The target is a thioesterase domain-containing protein, with this sequence: MSQPEHLRSDYRHFQPITTRWHDNDIYGHVNNVVYYGYFDSAVNAYLIERGGLDIHEGGVVGFVVSSSCDYFASIAFPDRIEVGLRVGKLGNSSVQYELAIFKQGEDEACAAGRFVHVFVDRESNRPVPIPEALRAALAELVVAG

The starting minibinder has this sequence: DPIMRLTEKEFEKLRKKAEEKAKIDDNVTVYKFKSPKGVEMYLFEVGGGSYSITSEGVYENLFNLN

The predicted pose of the binder on its target:
Amino acid sequence: MSQPEHLRSDYRHFQPITTRWHDNDIYGHVNNVVYYGYFDSAVNAYLIERGGLDIHEGGVVGFVVSSSCDYFASIAFPDRIEVGLRVGKLGNSSVQYELAIFKQGEDEACAAGRFVHVFVDRESNRPVPIPEALRAALAELVVAG
Amino acid sequence: DPIMRLTEKEFEKLRKKAEEKAKIDDNVTVYKFKSPKGVEMYLFEVGGGSYSITSEGVYENLFNLN
């Protein structure tokens, strides 16, 4: 018996996201490009709030090297949504995030995404090992394969 | 977003054109080549089957692993 792969219970952290009037396209639904912004916001909020990422003075930044999204059901302003977040693979310098969008009160995802960061030195853009605080925060979200 | 997803077949064709390769870690490898028009292209192999490409120059320094 098949089941949806992207249930709310499958994710470890949830970031509330407020949809905006501008998010809707001319057909009354959130444009696909906007979904990546929701994912980007959810990842960075976690890194800042739990991982101690210092976006102003810190010397490390995450570069996106891969991104994708699968769409299952539309969302639209003024829907209340959350982005579910988990970590699929945690490497020396890279992390694979797995994300999903849930409407408030719903257990099945409207969309599922995958982001991969490589952490780099801000000034040189050279890859660096993931800093200890960020690694510890990301490790909390790792799911068994 | 300038990063575009590739199929495995598209990746393999482009990887054959690679002039340089750098293994970032066990999860990510990056390749560099020039398009026919001379544009630097960066090709990513990620996590056992995910592939993407970009022309953004900021990725050049991923080849400086020292």

All structures and binding effects here are computed predictions, so experiments might show something different.

What happens when the binder takes the swaps Ser35Asp+Ser52Tyr? Ser35, on its second strand, has no steady contact with the target, while Ser52, on its fourth, hydrogen-bonds to the backbone of target Val65. Predicted binding is greatly reduced, and the starting design remains the baseline. The variant cannot be placed reliably on the target. A bulky ring may not fit where serine meets the backbone, though either swap could be responsible.

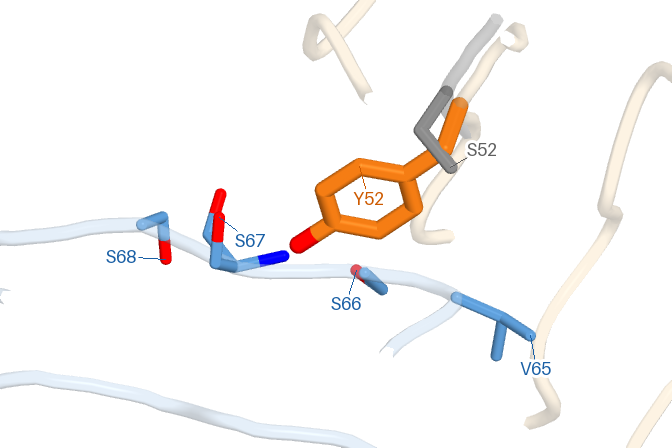
Ser52Tyr is shown with target Val65, Ser66, Ser67 and Ser68, with the old side chain in gray, the new in orange and the target's residues in blue. Dashes in these pictures mark polar contacts in a single prediction; some don't hold up in repeat predictions, and the text doesn't count them.

How about Asp25Pro+Val28Ala? Asp25, on the binder's first strand, hydrogen-bonds to the backbone of target Asn92, Ser93 and Ser94 and to the Ser94 side chain. Binder Val28 rests against target Val118. Predicted affinity decreases sharply, and no dependable bound structure emerges. Proline cannot reproduce the carboxylate's bonds and alanine offers less nonpolar surface, so both may contribute.

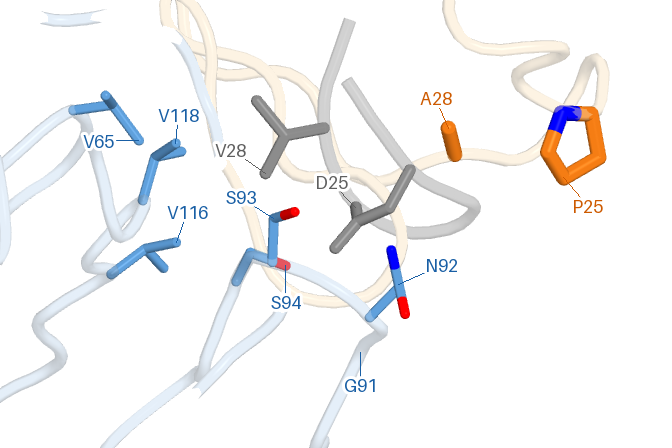
Asp25Pro+Val28Ala is shown with target residues including Gly91 to Ser94 and Val118.

What does Asp25Leu+Leu62Ser do? It replaces the same aspartate, along with a leucine in the binder's second helix that lies against target Pro127. This is a poorer predicted binder. It sits differently, with Leu25 lacking a steady partner and Ser62 only grazing target Asn92 and Pro129. Each swap plausibly puts the opposite chemistry where a polar or nonpolar contact used to be.

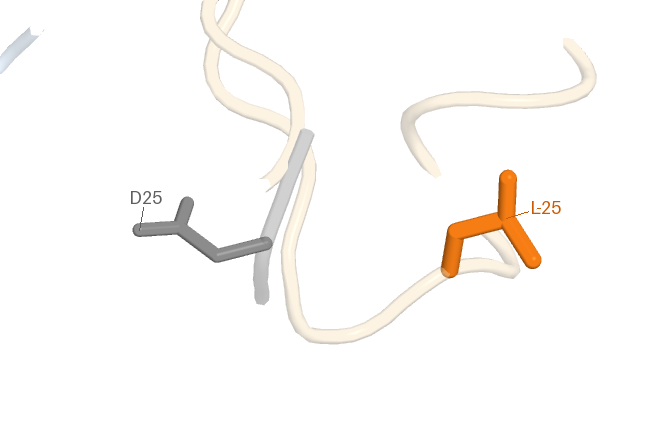
Asp25Leu is shown on the binder.

And Arg5Gln+Leu62Met? Arg5, in the binder's opening loop, touches target Ser68, and Leu62 again starts against target Pro127. Predicted binding is improved, and this becomes the baseline. Gln5 lies against target Ser67 and hydrogen-bonds to its backbone. Met62 keeps target Pro127 and also reaches Phe63, Val65 and Val118. Flexible methionine seems to suit this hydrophobic patch, but the credit cannot be divided between the swaps.

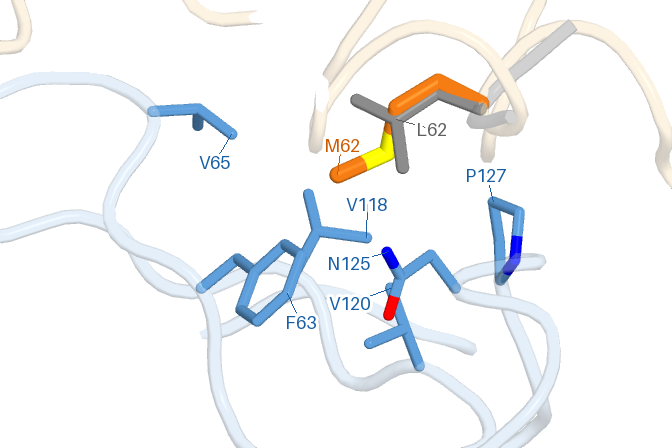
Leu62Met is shown with target residues including Phe63, Val65, Val118 and Pro127.

What follows from Tyr59Leu? This tyrosine on the second helix contacts target Phe63, Val64 and Val65 and hydrogen-bonds to the Val64 backbone. The swap is predicted to weaken binding. Leu59 holds no steady contact, and the binder shifts, gaining some contacts but losing others, including that of its Val58 with target Phe63. Leucine probably lacks both the reach of the ring and the bonding of the hydroxyl.

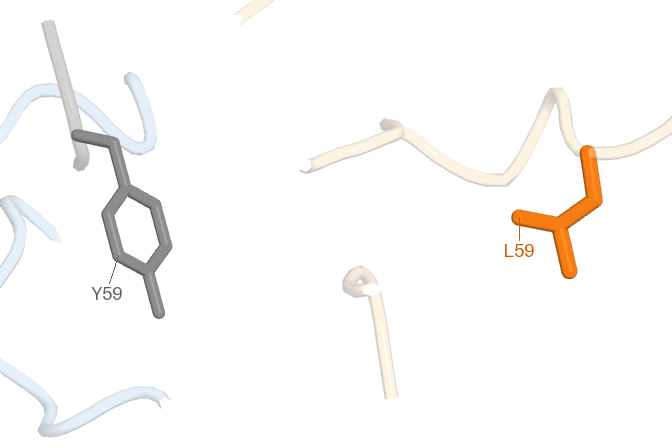
Tyr59Leu is shown on the binder.

How does the binder's tail respond to Leu65Phe+Asn66His? Leu65 sits against target Pro127, and Asn66 only brushes target Arg126. Predicted affinity decreases. Neither new residue keeps a steady contact, although binder Ser50 gains a hydrogen bond to target Arg114. Losing the leucine's fit against proline is a plausible cause, but this round does not isolate it.

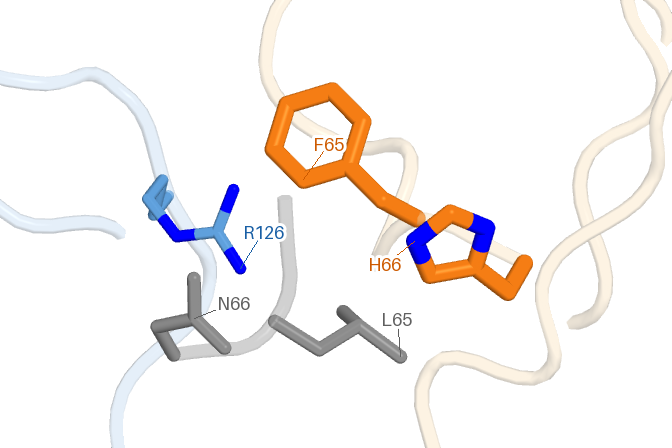
Leu65Phe+Asn66His is shown with target Arg126.

What about Ile3Ala, at the other end of the binder? Ile3 lies against target Val64 and Val65. The result is a poorer predicted binder. Ala3 hardly reaches target Val65, and binder Gln5 stops resting on target Ser67. A lone methyl group is probably too small to hold this loop against the target's strand.

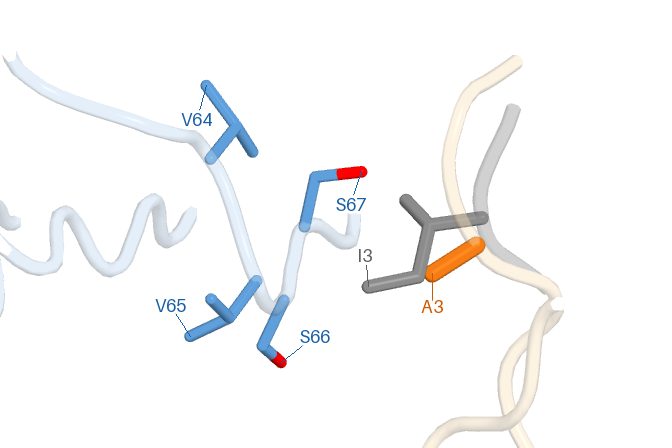
Ile3Ala is shown with target Val64 to Ser67.

Where does Asp25Thr+Asp26Pro lead? Asp25 has its hydrogen bonds to target Asn92, Ser93 and Ser94, while Asp26, in the adjoining loop, skims target Lys89. Predicted binding is greatly reduced, with no trustworthy placement of the binder. Neutral threonine may be unable to replace the carboxylate, and proline may also distort the loop.

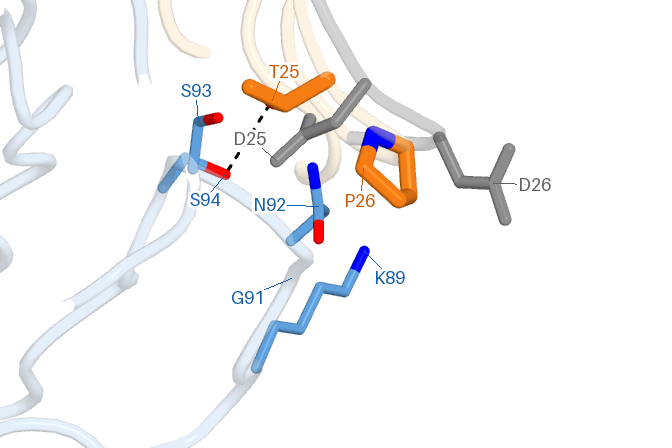
Asp25Thr+Asp26Pro is shown with target Lys89 and Gly91 to Ser94.

What would you expect of Ile3Val+Ser50Glu? Ile3 contacts target Val64 and Val65, and in this baseline Ser50, on the fourth strand, only grazes target Ser66. Predicted affinity increases, and both swaps join the baseline. Val3 lies against target Val65 and Ser66, while Glu50 hydrogen-bonds to target Ser66 and forms a salt bridge with target Arg114. Binder Asp1 and Pro2 also settle against target Tyr36. The charge pair is an attractive explanation, with valine preserving a branched nonpolar contact, but neither swap is tested alone.

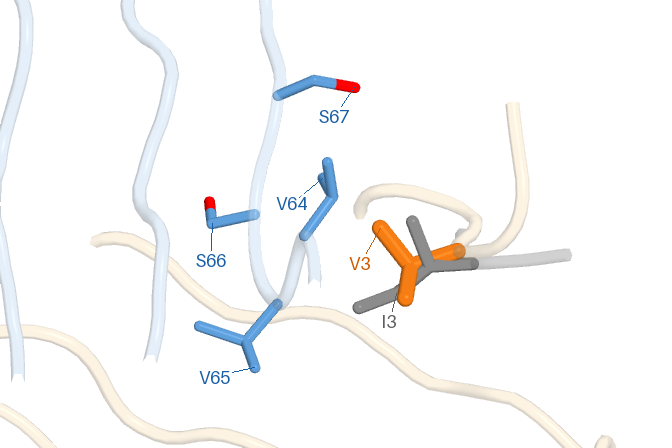
Ile3Val is shown with target Val64 to Ser67.

What does Asp25His do by itself? The aspartate is still bonded to target Asn92, Ser93 and Ser94. The variant is a far poorer predicted binder, and its position on the target is uncertain. Here the loss belongs to one swap. The likely reason is that a compact carboxylate can accept several hydrogen bonds from this turn in a way that a histidine ring cannot.

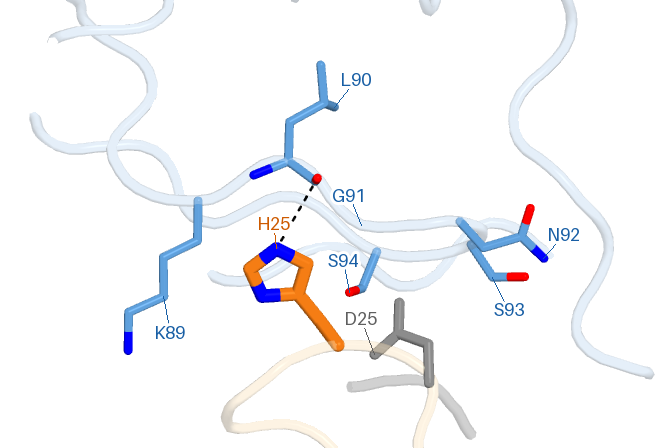
Asp25His is shown with target Lys89 to Ser94.

How does Gly47Ser fare? This glycine, in a binder loop, makes only glancing contact with target Lys89 and Gln96. The swap is predicted to strengthen binding and is carried forward. Ser47 hydrogen-bonds to both of those residues, and its backbone also bonds to target Gln96. A small hydroxyl seems to engage polar partners that were already nearby, without crowding them.

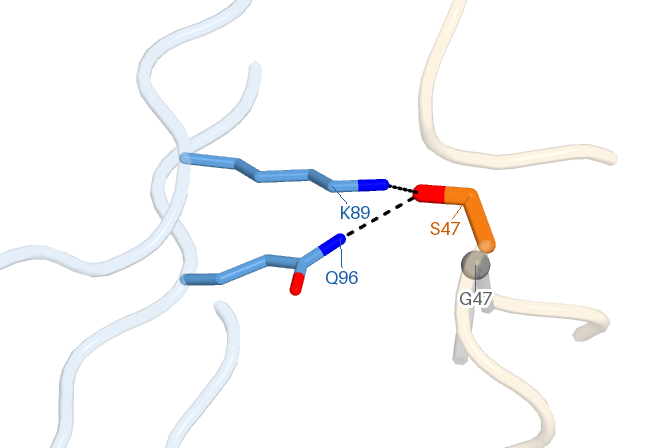
Gly47Ser is shown with target Lys89 and Gln96.

What comes of Phe44Tyr+Tyr59Pro? Phe44, on the binder's third strand, rests on target Val65. Tyr59 contacts target Phe63 and Val64 and bonds to the latter's backbone. Predicted affinity decreases steeply. Tyr44 keeps target Val65 and adds Phe63, but Pro59 has no lasting contact, and binder Asp1 loses its hold on target Tyr36 and Ser67. Proline is the likelier culprit, since it removes the ring and can disrupt a helix, though the pair leaves that unproven.

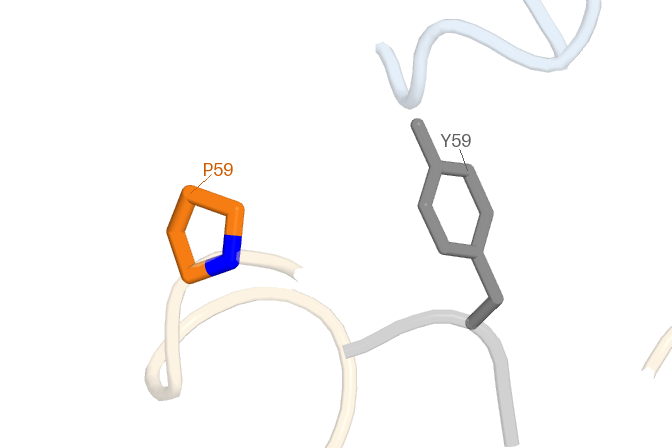
Tyr59Pro is shown on the binder.

Does Gly57Glu make a difference? Gly57 is in the second helix and has no steady target contact. Predicted binding is reduced. Glu57 finds no partner either, but binder Val58 loses its contacts with target Phe63 and Asn125, and binder Glu50 no longer lies against target Arg114. The effect may be indirect, perhaps through a backbone shape that glycine adopts more easily.

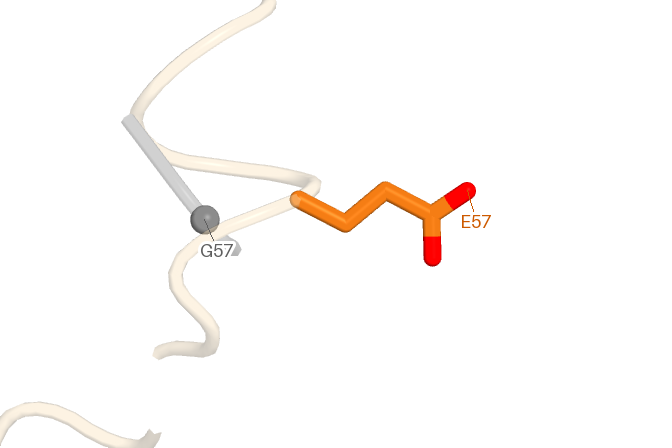
Gly57Glu is shown on the binder.

Does Pro36Glu make a difference? This loop proline likewise has no steady contact with the target. Predicted binding is essentially unchanged, and the baseline keeps its proline. Glu36 also stays clear of the interface, which probably explains the tolerance.

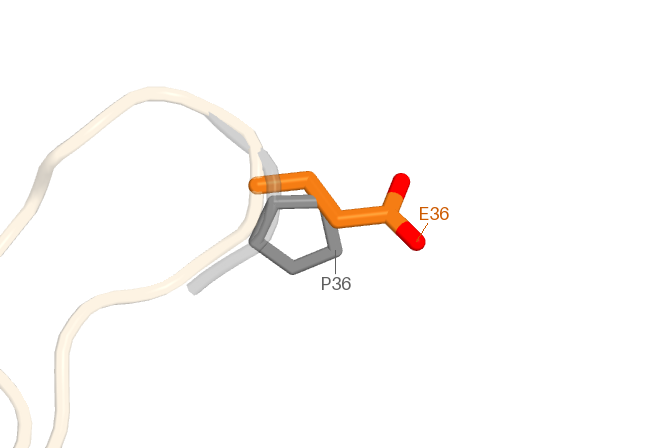
Pro36Glu is shown on the binder.

What if that swap comes as part of Glu20Leu+Pro36Glu? Neither Glu20, on the first strand, nor Pro36 steadily touches the target. The pair is predicted to weaken binding. Both new residues stay out of contact, yet binder Gln5 loses hydrogen bonds to target Ser66 and Ser67, among other rearrangements. The previous round points to Glu20Leu or the combination, but the contacts do not explain how it acts.

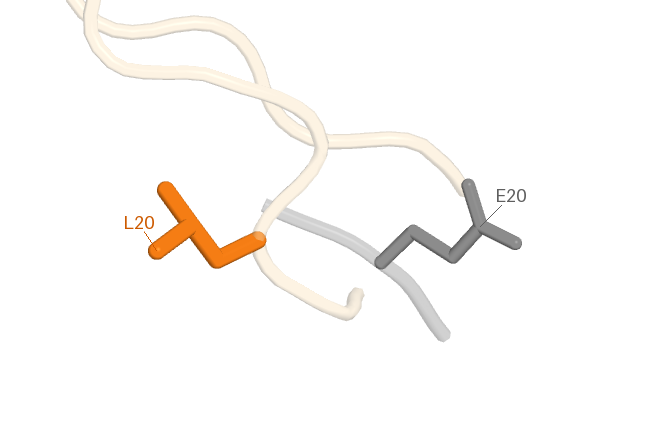
Glu20Leu is shown on the binder.

How does the second helix take Val58Pro? Val58 leans on target Phe63, and its backbone hydrogen-bonds to target Asn125. This is a poorer predicted binder. Pro58 touches both residues, but the hydrogen bond is gone, and binder Tyr59, Met62 and Asn64 lose their packing against target Val64, Val120 and Arg126, respectively. Proline's rigid ring and missing amide hydrogen probably unsettle this stretch.

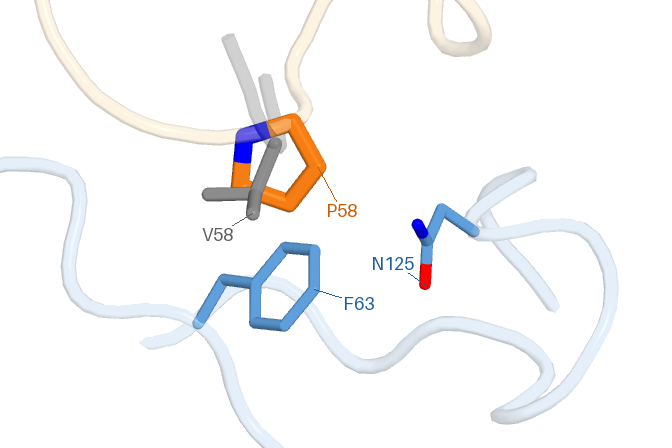
Val58Pro is shown with target Phe63 and Asn125.

What does Asp25His do now that the baseline carries Ser47? The aspartate has the same bonds to target Asn92, Ser93 and Ser94. Predicted binding is again greatly reduced. His25 merely brushes target Asn92 and Ser93, and binder Gln5 loses its bonds to target Ser66 and Ser67. The added serine apparently cannot compensate for losing the aspartate.

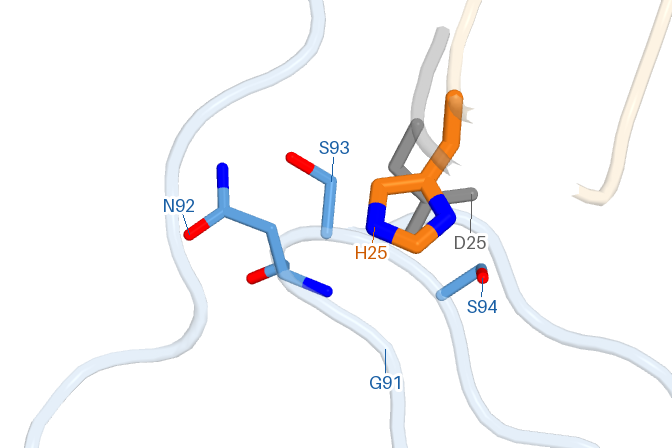
Asp25His is shown with target Gly91 to Ser94.

And what of Tyr59Asp? The tyrosine lies against target Phe63 and Val64, bonding to the Val64 backbone. Predicted affinity decreases sharply. Asp59 touches target Asn125 instead, and binder Asn27 loses its contacts with target Lys89 and Ser94. A short, charged side chain seems ill suited to this nonpolar patch, and like leucine and proline it fails to reproduce tyrosine's contacts.

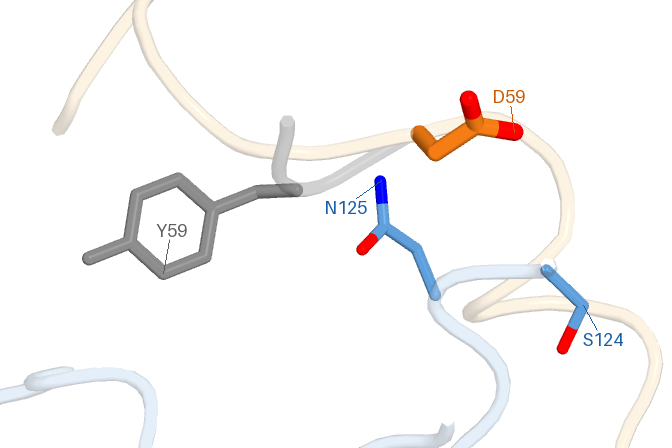
Tyr59Asp is shown with target Ser124 and Asn125.

What happens with Phe44Ile, which exchanges the ring resting on target Val65 for another hydrophobic side chain? The variant is a far poorer predicted binder. Ile44 scarcely reaches that valine, and although some contacts appear elsewhere, binder Asp1 and Pro2 leave target Tyr36. Nonpolar character alone appears insufficient here, where the ring's length and flat shape probably matter.

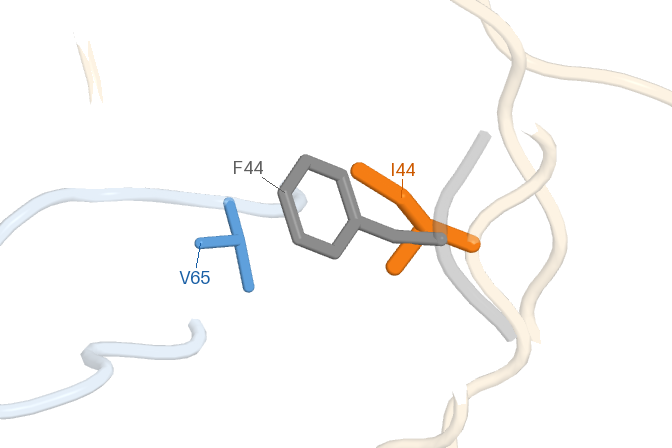
Phe44Ile is shown with target Val65.

The best design overall carries Ile3Val+Arg5Gln+Gly47Ser+Ser50Glu+Leu62Met. It is a far better predicted binder than the starting design, and its interface is modelled with confidence. Its sequence is: DPVMQLTEKEFEKLRKKAEEKAKIDDNVTVYKFKSPKGVEMYLFEVSGGEYSITSEGVYENMFNLN

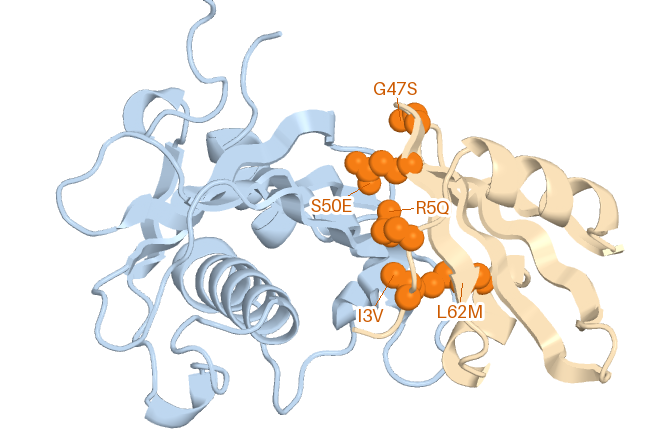
The whole final complex is shown with the target in pale blue, the binder in pale orange and the side chains that differ from the start as orange spheres.

So what does this target want from a binder? The predictions favor an aspartate at binder position 25, bonded to the target's turn from Asn92 to Ser94. They also favor well-fitted cover for the target's nonpolar surface of Phe63, Val64, Val65, Val118 and Pro127. On the binder, that means aromatic Phe44 and Tyr59, a branched side chain at position 3, Val58, and probably Met62 and Leu65.

Around that surface, the predictions favor polar side chains with partners in reach. Binder Ser47, facing target Lys89 and Gln96, is the clearest case. Binder Gln5 beside target Ser67 and binder Glu50 beside target Arg114 fit the pattern, though each arrives with another swap. Binder Ser52, bonded to the backbone of target Val65, is probably best kept small.

The predictions disfavor replacing the binder's Asp25, removing its rings at 44 or 59, shrinking position 3 to alanine, and putting proline in its second helix. Even a position without a steady target contact, such as binder Gly57, deserves care, because changing it can reduce predicted binding.